# Side-chain requirements for an antibody against a DUF2922 protein

A surface that mixes hydrocarbon with charge poses a double problem: a binder must cover the nonpolar side chains without stranding polar groups away from water. The site examined here, on a DUF2922 domain-containing protein from *Clostridium*, spread both kinds of chemistry across helix, strand and loops.

Target sequence: MSKTLKLKFSNASGKNVSINIPNISDAVTSDQVKLLTSDIISKAIFTSQGGSLKKVISADLVENKTTNLLQ

Starting antibody Fv: VH: EVQLVQSGAEVKKPGSSVKVSCKASGGTFKKFAISWVRQAPGQGLEWMGGIITLVGFKNYAQKFQGRVTITADESTSTAYMELSSLRSEDTAVYYCARDELGDDDSPPSWGQGTLVTVSS VL: NFMLTQPHSVSESPGKTVTISCTRSSGGKIGKGIYWYQQRPGSAPTTVIYRADKRPSGVPDRFSGSIDSSSNSASLTISGLKTEDEADYYCQSYGGSGFDIVFGGGTKLTVL

Backbone model:
């Protein structure tokens, strides 16, 4: 079973930018996420229209459930 | 100082598969972002895909989706790239390259390359 | 998706300065996630510039990197050109999502 790591950053313009990383193991730890988000900022891996990413706002591990109500 | 040592050259027939290994020494393998890059004779560098070992995230270039599989074995500090359904245009030198997460003072490093020749 | 465009070839005399450009097409601005690799014939690439302007230990200080936001391009500059600098040079960028990597087409530097 895999989940999505949803990351939210603020950019140089003060706007929030969300980045989704799919297929993340349930075994991912808070320390690993902190290392990843720090590296995303320092190496400028992701771009935004409002400038470079400056600060991590949140990091959530999300699982979606879909139920077919029509059979 | 991270060194990447790749498996030896291979000669393959069309329709078969090849699996190239990339063994790392030095650094912290768990923190690696490892890319696989190929270069056909006389051509430029072409990114095939990569793996971020810290979180097990894999990403493949669209051109290779469905034919390439990238894996990593933390216990041996070895990454692998397997390319299936080989054709003559897959003849190339295959490189692994790594960047290390959380280390802003380390440049990327490259393996020595693995020549894969696909011929009938 | 975007492309990184490099001149196919450049040439210059020993002792002079050469600049190799790497221009991002559409879809976003070039940033500090730019890398430059040197490749001599028969050899693996080696890193000469990382994160736009940083130089690895052992790379001569005559190699430098820069970003020009107005032209959406990165540049590799080699001053005091030596015959040993003759090689292919590639720029690389992250794709702005999904940790994808894009390479420029490469530039053949000839030192005459």
């Amino acid at each position: 079973m895999s989940k999505t790591l949803k990351l939210k950053f603020s950019n140089a313009s003060g706007k929030n930018v969300s980045i989704n990383i799919p297929n993340i193991s349930d075994a991912v730890t808070s320390d690993q996420v902190k290392l990843l988000t720090s590296d995303i900022i320092s190496k400028a891996i992701f771009t935004s229209q409002g400038g470079s990413l400056k600060k991590v706002i949140s990091a959530d591990l999300v699982e979606n459930k879909t139920t077919n109500l029509l059979q | 100082e991270v060194q990447l040592v790749q498996s030896g050259a291979e000669v393959k027939k069309p329709g078969s598969s090849v699996k190239v290994s990339c063994k790392a020494s030095g650094g912290t393998f768990k923190k690696f972002a490892i890319s696989w890059v190929r270069q056909a004779p006389g051509q430029g560098l072409e990114w095939m895909g990569g793996i971020i070992t810290l979180v097990g995230f894999k990403n493949y270039a669209q051109k290779f989706q469905g034919r390439v599989t990238i894996t990593a074995d933390e216990s041996t500090s070895t990454a692998y790239m397997e390319l299936s359904s080989l054709r003559s245009e897959d003849t190339a030198v295959y490189y692994c390259a790594r960047d290390e997460l959380g280390d802003d003072d380390s440049p990327p490093s490259w393996g020595q390359g693995t020549l894969v020749t696909v011929s009938s | 998706n975007f492309m990184l465009t490099q001149p196919h070839s450049v040439s210059e005399s020993p002792g002079k300065t050469v600049t190799i450009s790497c221009t991002r097409s559409s879809g976003g601005k070039i940033g500090k996630g730019i890398y430059w690799y040197q490749q001599r014939p028969g050899s693996a690439p080696t890193t000469v510039i990382y994160r736009a302007d940083k130089r690895p230990s052992g790379v001569p200080d005559r190699f430098s990197g820069s970003i020009d936001s107005s032209s959406n391009s990165a540049s590799l500059t080699i001053s005091g050109l030596k015959t040993e600098d003759e090689a292919d040079y590639y720029c690389q960028s992250y794709g702005g999502s999904g940790f994808d990597i894009v390479f420029g087409g490469g530039t053949k530097l000839t030192v005459l």

All structures were computed, and each verdict rested on a prediction of interface quality rather than a measurement of affinity. Antibody residues are marked HC (heavy chain) or LC (light chain) and numbered sequentially along each chain; a prefix holds through a slash-joined series, and other residues belong to the target. Each variant was built on and compared with the working design, the best found up to that point.

## The heavy-chain loops and their light-chain neighbours

The first variant carried HC L54→H/V55→F/D104→L/LC G33→F. Originally, HC L54 lay against Q32 and L35, HC V55 met I24, HC D104 hydrogen-bonded to S42 near D39, and LC G33 grazed K43 and A44. The variant underperformed severely in silico. It could not be placed reliably on the target, leaving the cause unresolved.

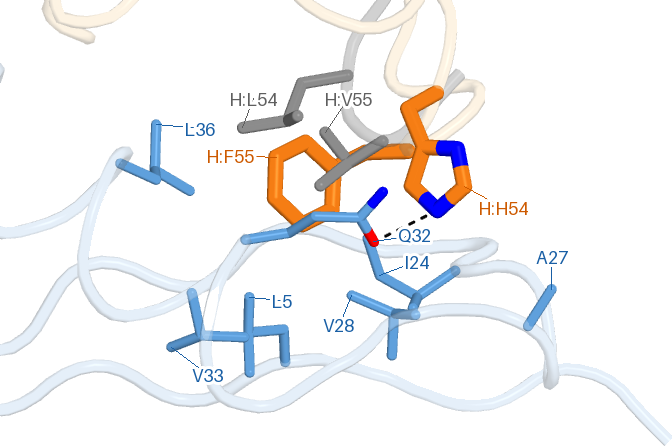
HC V55→F/L54→H near I24, V28 and Q32, with old side chains gray, new ones orange and target residues blue. Here and below, any dashes link polar atoms that lie close in one sampled model; the discussion ignores those that don't recur across predictions.

In HC L54→D/D99→G/G102→E/LC F99→Y, the outgoing residues supplied, respectively, packing against Q32 and L35, a salt bridge to K43, a backbone hydrogen bond to D39, and cover for I21, I40, I45 and F46. A large predicted loss followed, with no dependable pose. Removing a salt bridge while adding polarity beside hydrophobic residues was a plausible cause.

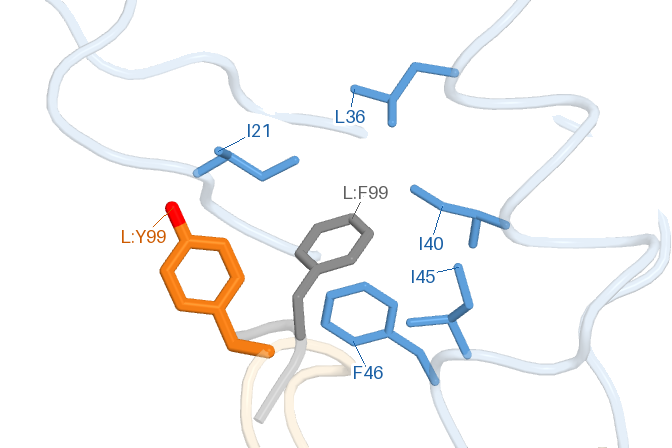
LC F99→Y, overlaid on the earlier pose, among I21, I40, I45 and F46.

HC K31→L/E100→D/D104→Y/LC G33→L altered residues that respectively rested on L35, made a backbone hydrogen bond to K43, bonded to S42 and skimmed K43 and A44. This combination came out far behind in the prediction. No trustworthy complex emerged to explain why.

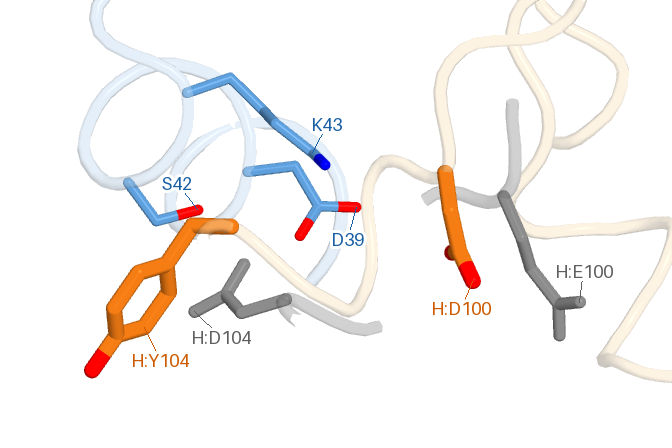
HC D104→Y/E100→D beside D39, S42 and K43.

HC L54→I/F57→Y/S106→D/LC G96→Y revisited the leucine on Q32 and L35. HC F57 had covered I21 and P22, HC S106 lacked a stable partner, and LC G96 brushed I45, F46 and T47. The set was predicted to be tolerated, without advantage, and was not kept. HC I54 and HC Y57 preserved the packing, and the former added a backbone hydrogen bond to Q32, perhaps offsetting the lost bonds to S42 and HC K31's contact with L35.

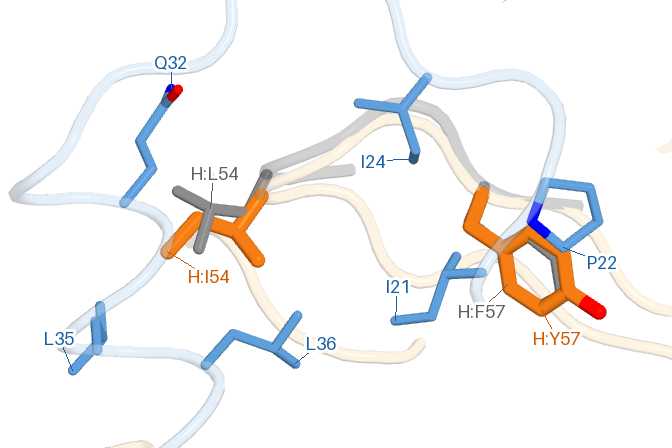
HC L54→I/F57→Y against I21, P22, Q32 and L35.

HC L54→I/LC G33→M/Y94→A/G98→Y changed that leucine again, along with a tyrosine on I45 and glycines at the fringes of K43, A44 and F46. It came out level in the prediction and was set aside. In a shifted pose, LC M33 met K43 and I45, while LC Y98 lay across L36, I40 and K43 and hydrogen-bonded to D39. Losses elsewhere, including HC F57's contact with P22, may have cancelled these additions.

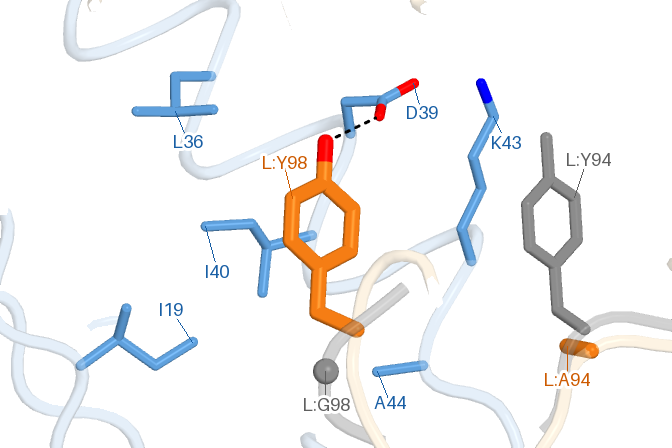
LC G98→Y/Y94→A near L36, D39, I40 and K43, with the old binder overlaid on the new pose.

## CDR-H2 and the target's aliphatic residues

HC I52→L reshaped a side chain with no persistent target contact. The prediction was essentially unchanged, and isoleucine stayed. The leucine only just reached L36, probably too lightly to matter.

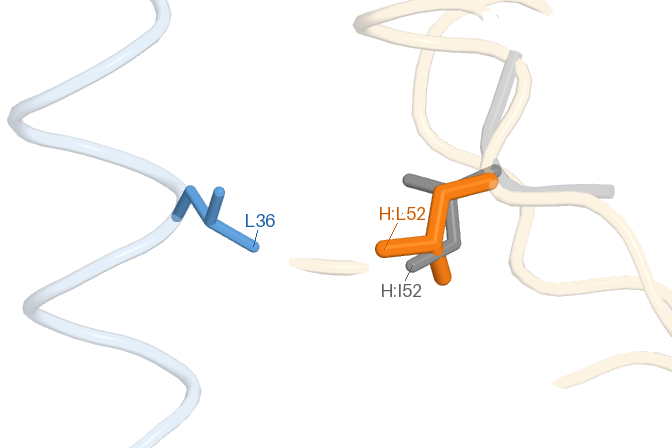
HC I52→L beside L36.

HC V55→I added one carbon to the residue resting on I24. This variant outperformed the working design in silico and succeeded it. Isoleucine contacted I21 and V28 as well as I24, suggesting that it filled spare hydrophobic space while retaining valine's β-branched shape.

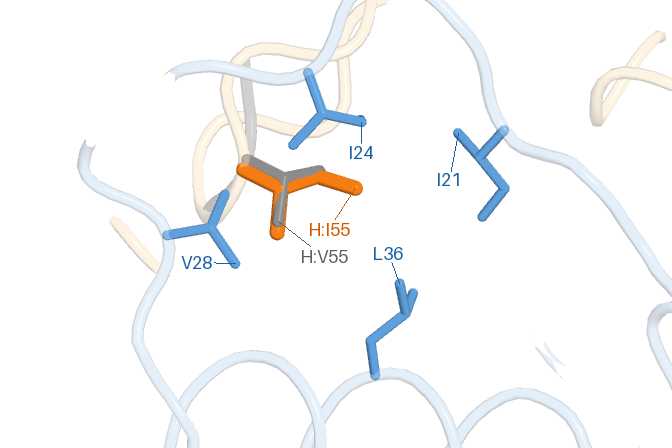
HC V55→I among I21, I24, V28 and L36.

HC K30→L/L54→I/F57→L/LC G98→A combined replacements at the margins of Q32 and F46 with changes to HC L54, on Q32 and L35, and HC F57, on I21 and P22. It was predicted to be severely damaging and gave no reliable pose. Because HC L54→I had appeared in tolerated variants, loss of the aromatic ring was a reasonable but unproven suspect.

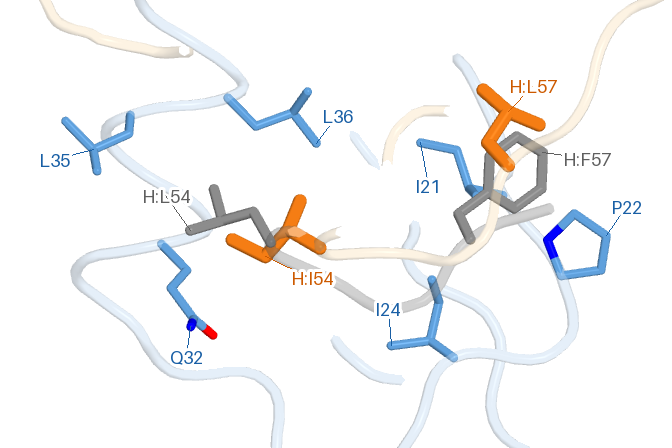
HC F57→L/L54→I near I21, P22, Q32 and L35.

## CDR-H3, CDR-H1 and the helix

Next came HC L101→F/LC Y94→L/S97→E/G98→A. HC L101 had sat against L35, L36 and D39, LC Y94 against I45, and the other two at the edge of F46. The result was a predicted loss. HC F101 no longer packed against L35, and although LC L94 retained I45, LC F99 lost it. Poorer hydrophobic fit may have outweighed new contacts elsewhere.

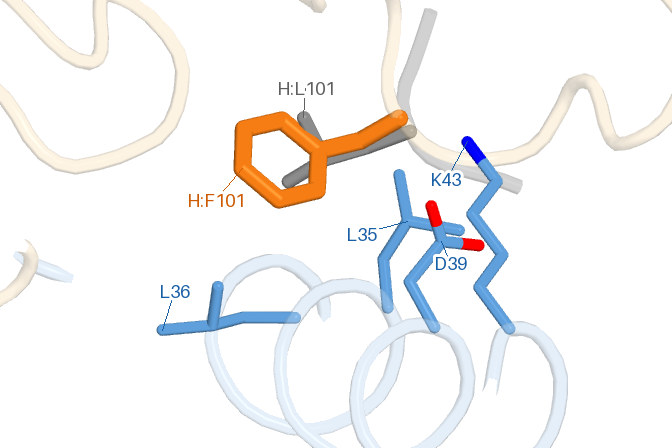
HC L101→F beside L35, L36, D39 and K43.

HC T53→I/L101→I/D103→N/D105→N changed the same helix-facing leucine, together with HC D103, which made a backbone hydrogen bond to K43, and two residues without lasting contacts. It came out ahead in the prediction and was carried forward. HC I101 met L35 and D39, HC N103 only grazed the target, and HC I55 gained packing on L36 and a backbone-to-backbone hydrogen bond with S25. Reduced negative charge near D39 may have helped, but no replacement was isolated.

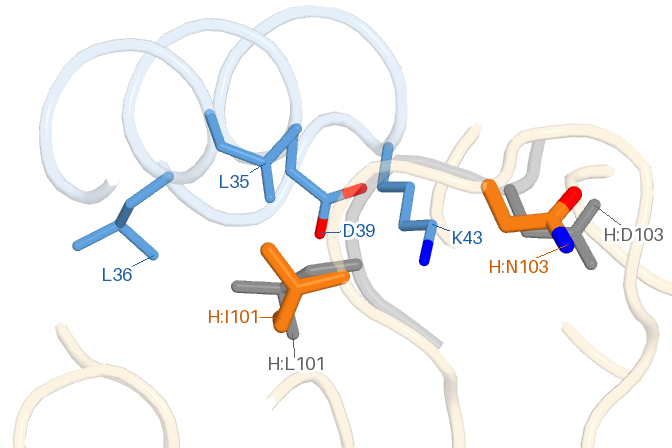
HC L101→I/D103→N facing L35, L36, D39 and K43.

In HC K30→R/K31→N/S106→D/LC I101→L, the first lysine had brushed Q32, the second had leaned on L35, and the remaining residues had no steady partners. The set was predicted to be advantageous and entered the working design. LC F99 gained L36, but HC N31 scarcely reached L35 and HC D99 approached the like-charged D39. These contacts did not clearly explain the gain.

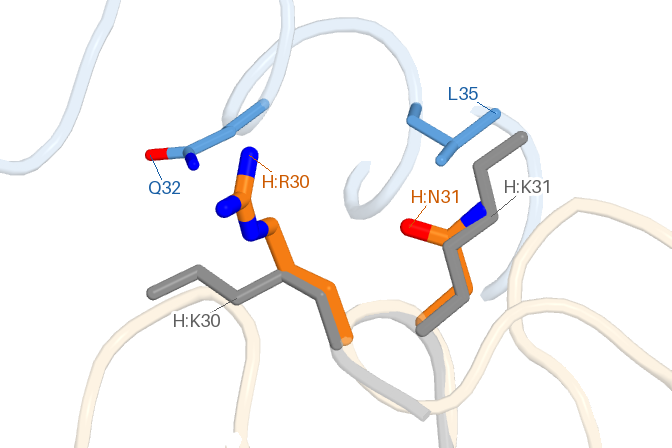
HC K31→N/K30→R near Q32 and L35.

## Around the helix and its flanking loops

LC K29→I removed a charge that had lightly touched T47. The variant underperformed in silico. Isoleucine found no stable partner, although LC I30 now met A44; the contacts offered no clear reason for the loss.

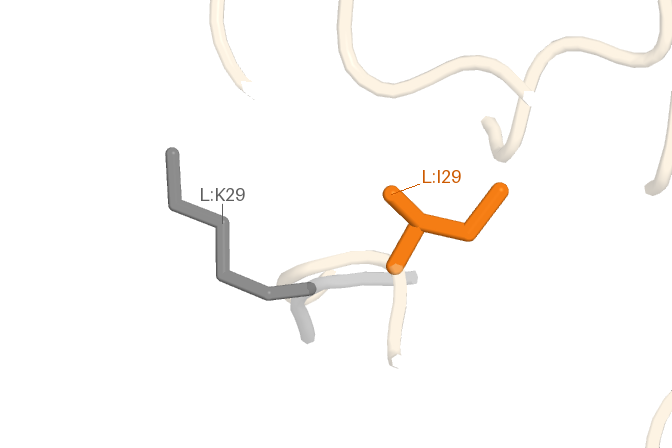
LC K29→I, with the old binder overlaid on the new pose and no target residue near enough to draw.

HC G102→R placed a long cationic side chain where glycine had made a backbone hydrogen bond to D39. The predicted loss was large. Arginine formed a salt bridge with D39 and reached L35, but the backbone bond disappeared and HC I101 lost L35 and L36. Together with the earlier glutamate variant, this suggested that the loop had little room for a long side chain of either charge.

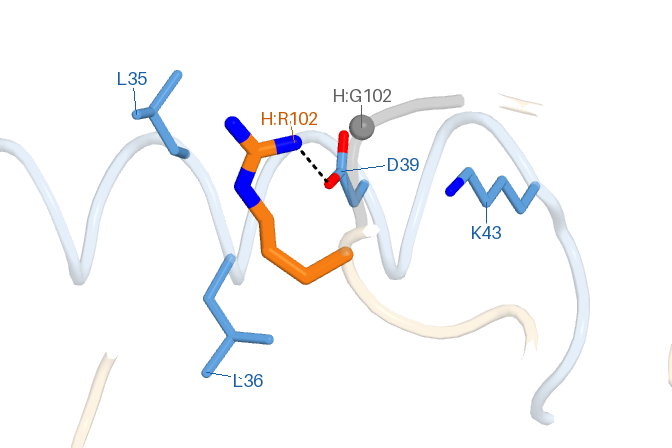
HC G102→R near L35, L36 and D39, with the old binder overlaid on the new pose.

HC G56→N/D104→H/LC Y35→D/S97→F replaced the aspartate bonded to S42 and three residues with glancing contacts to N23, S25, K43 or F46. It fell far behind in the prediction. HC H104 hydrogen-bonded to D39 and LC F97 engaged I19 and F46, but the pose shifted. HC F57 lost P22, HC E100 its bond to K43, and LC F99 its contact with I21, which probably cost more than the additions supplied.

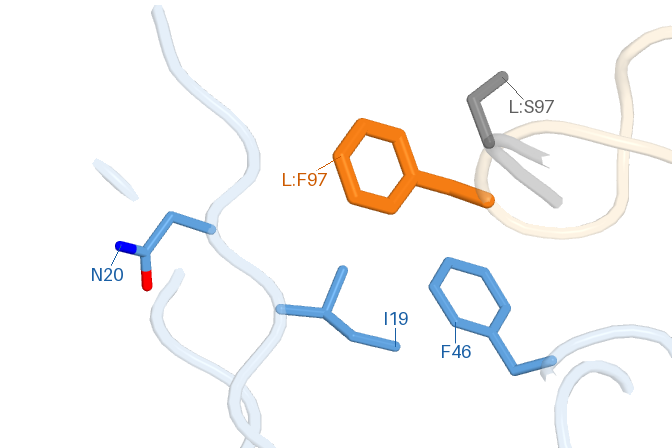
LC S97→F near I19, N20 and F46, with the old binder overlaid on the new pose.

## The hydrophobic face and its polar edge

HC I55→F put a ring where isoleucine contacted I21, I24, V28 and L36 and bonded to the S25 backbone. This was predicted to be strongly damaging. Phenylalanine reached Q32 and V33 but gave up I21 and the backbone bond. The series of valine, isoleucine and phenylalanine thus pointed to an optimum of size and shape.

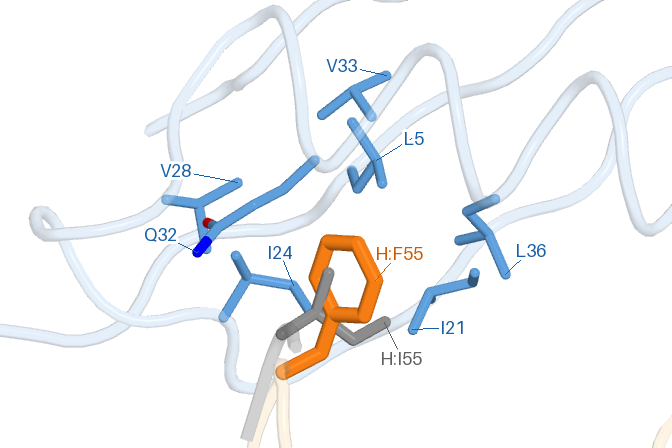
HC I55→F among I21, I24, V28, Q32, V33 and L36.

HC I101→L/LC S97→K/G98→Q/F99→P involved the isoleucine on L35, L36 and D39, two residues bordering F46, and the ring spanning I21, L36, I40, I45 and F46. The variant underperformed by a wide margin in silico. Proline retained only F46, and HC I55 lost its bond to S25. Removal of the ring was the likeliest cause, though it was not tested alone.

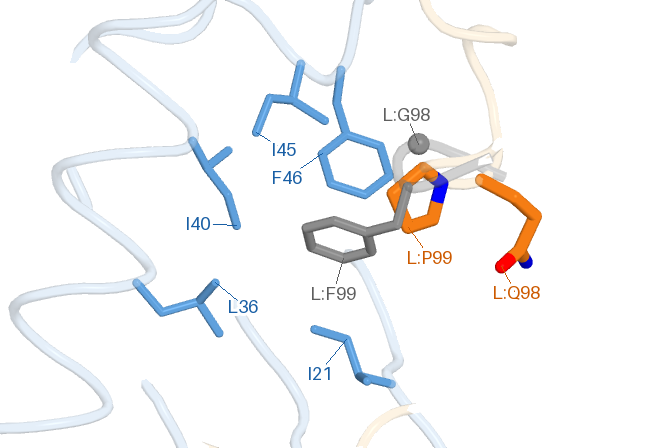
LC F99→P/G98→Q facing I21, L36, I40, I45 and F46.

LC R51→K conserved the charge of a residue hydrogen-bonded to the S42 backbone. Neither gain nor loss was predicted, so arginine remained. Lysine lay against K43 instead, apparently an even exchange.

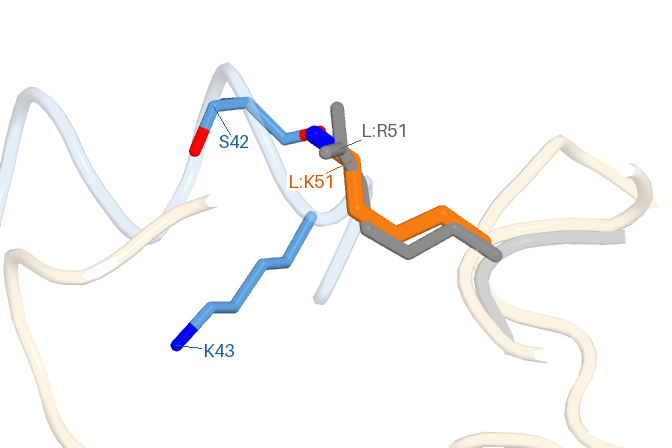
LC R51→K beside S42 and K43.

## What the site favored

The best design carried HC K30→R/K31→N/T53→I/V55→I/L101→I/D103→N/D105→N/S106→D/LC I101→L. It far outperformed the starting antibody in silico, and its interface was modelled with confidence.

Final sequence: VH: EVQLVQSGAEVKKPGSSVKVSCKASGGTFRNFAISWVRQAPGQGLEWMGGIIILIGFKNYAQKFQGRVTITADESTSTAYMELSSLRSEDTAVYYCARDEIGNDNDPPSWGQGTLVTVSS VL: NFMLTQPHSVSESPGKTVTISCTRSSGGKIGKGIYWYQQRPGSAPTTVIYRADKRPSGVPDRFSGSIDSSSNSASLTISGLKTEDEADYYCQSYGGSGFDLVFGGGTKLTVL

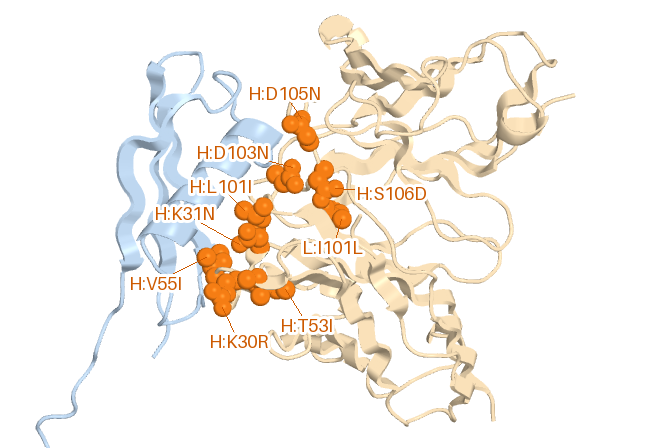
The final complex, with the target pale blue, the binder pale orange and side chains differing from the start as orange spheres.

The predictions favored closely fitted hydrophobic residues. The clearest case was isoleucine at HC 55, against I21, I24, V28 and L36. Evidence from combined replacements also supported phenylalanine at LC 99, an aromatic ring at HC 57 over I21 and P22, and branched aliphatic residues at HC 54 and HC 101 along the helix. LC Y94 added packing on I45.

Polar contacts bordered this core in the favored design. HC D99 paired with K43, HC E100, HC G102 and HC N103 made backbone hydrogen bonds to K43 or D39, and HC D104 and LC R51 bonded to S42, although lysine was tolerated at LC 51.

The predictions argued against an aromatic ring at HC 55, a long side chain at HC 102 and isoleucine at LC 29. Every variant that replaced LC F99 or HC D104 also fell far behind, though always alongside other changes. New contacts, even a salt bridge, generally brought no predicted benefit when they displaced established packing.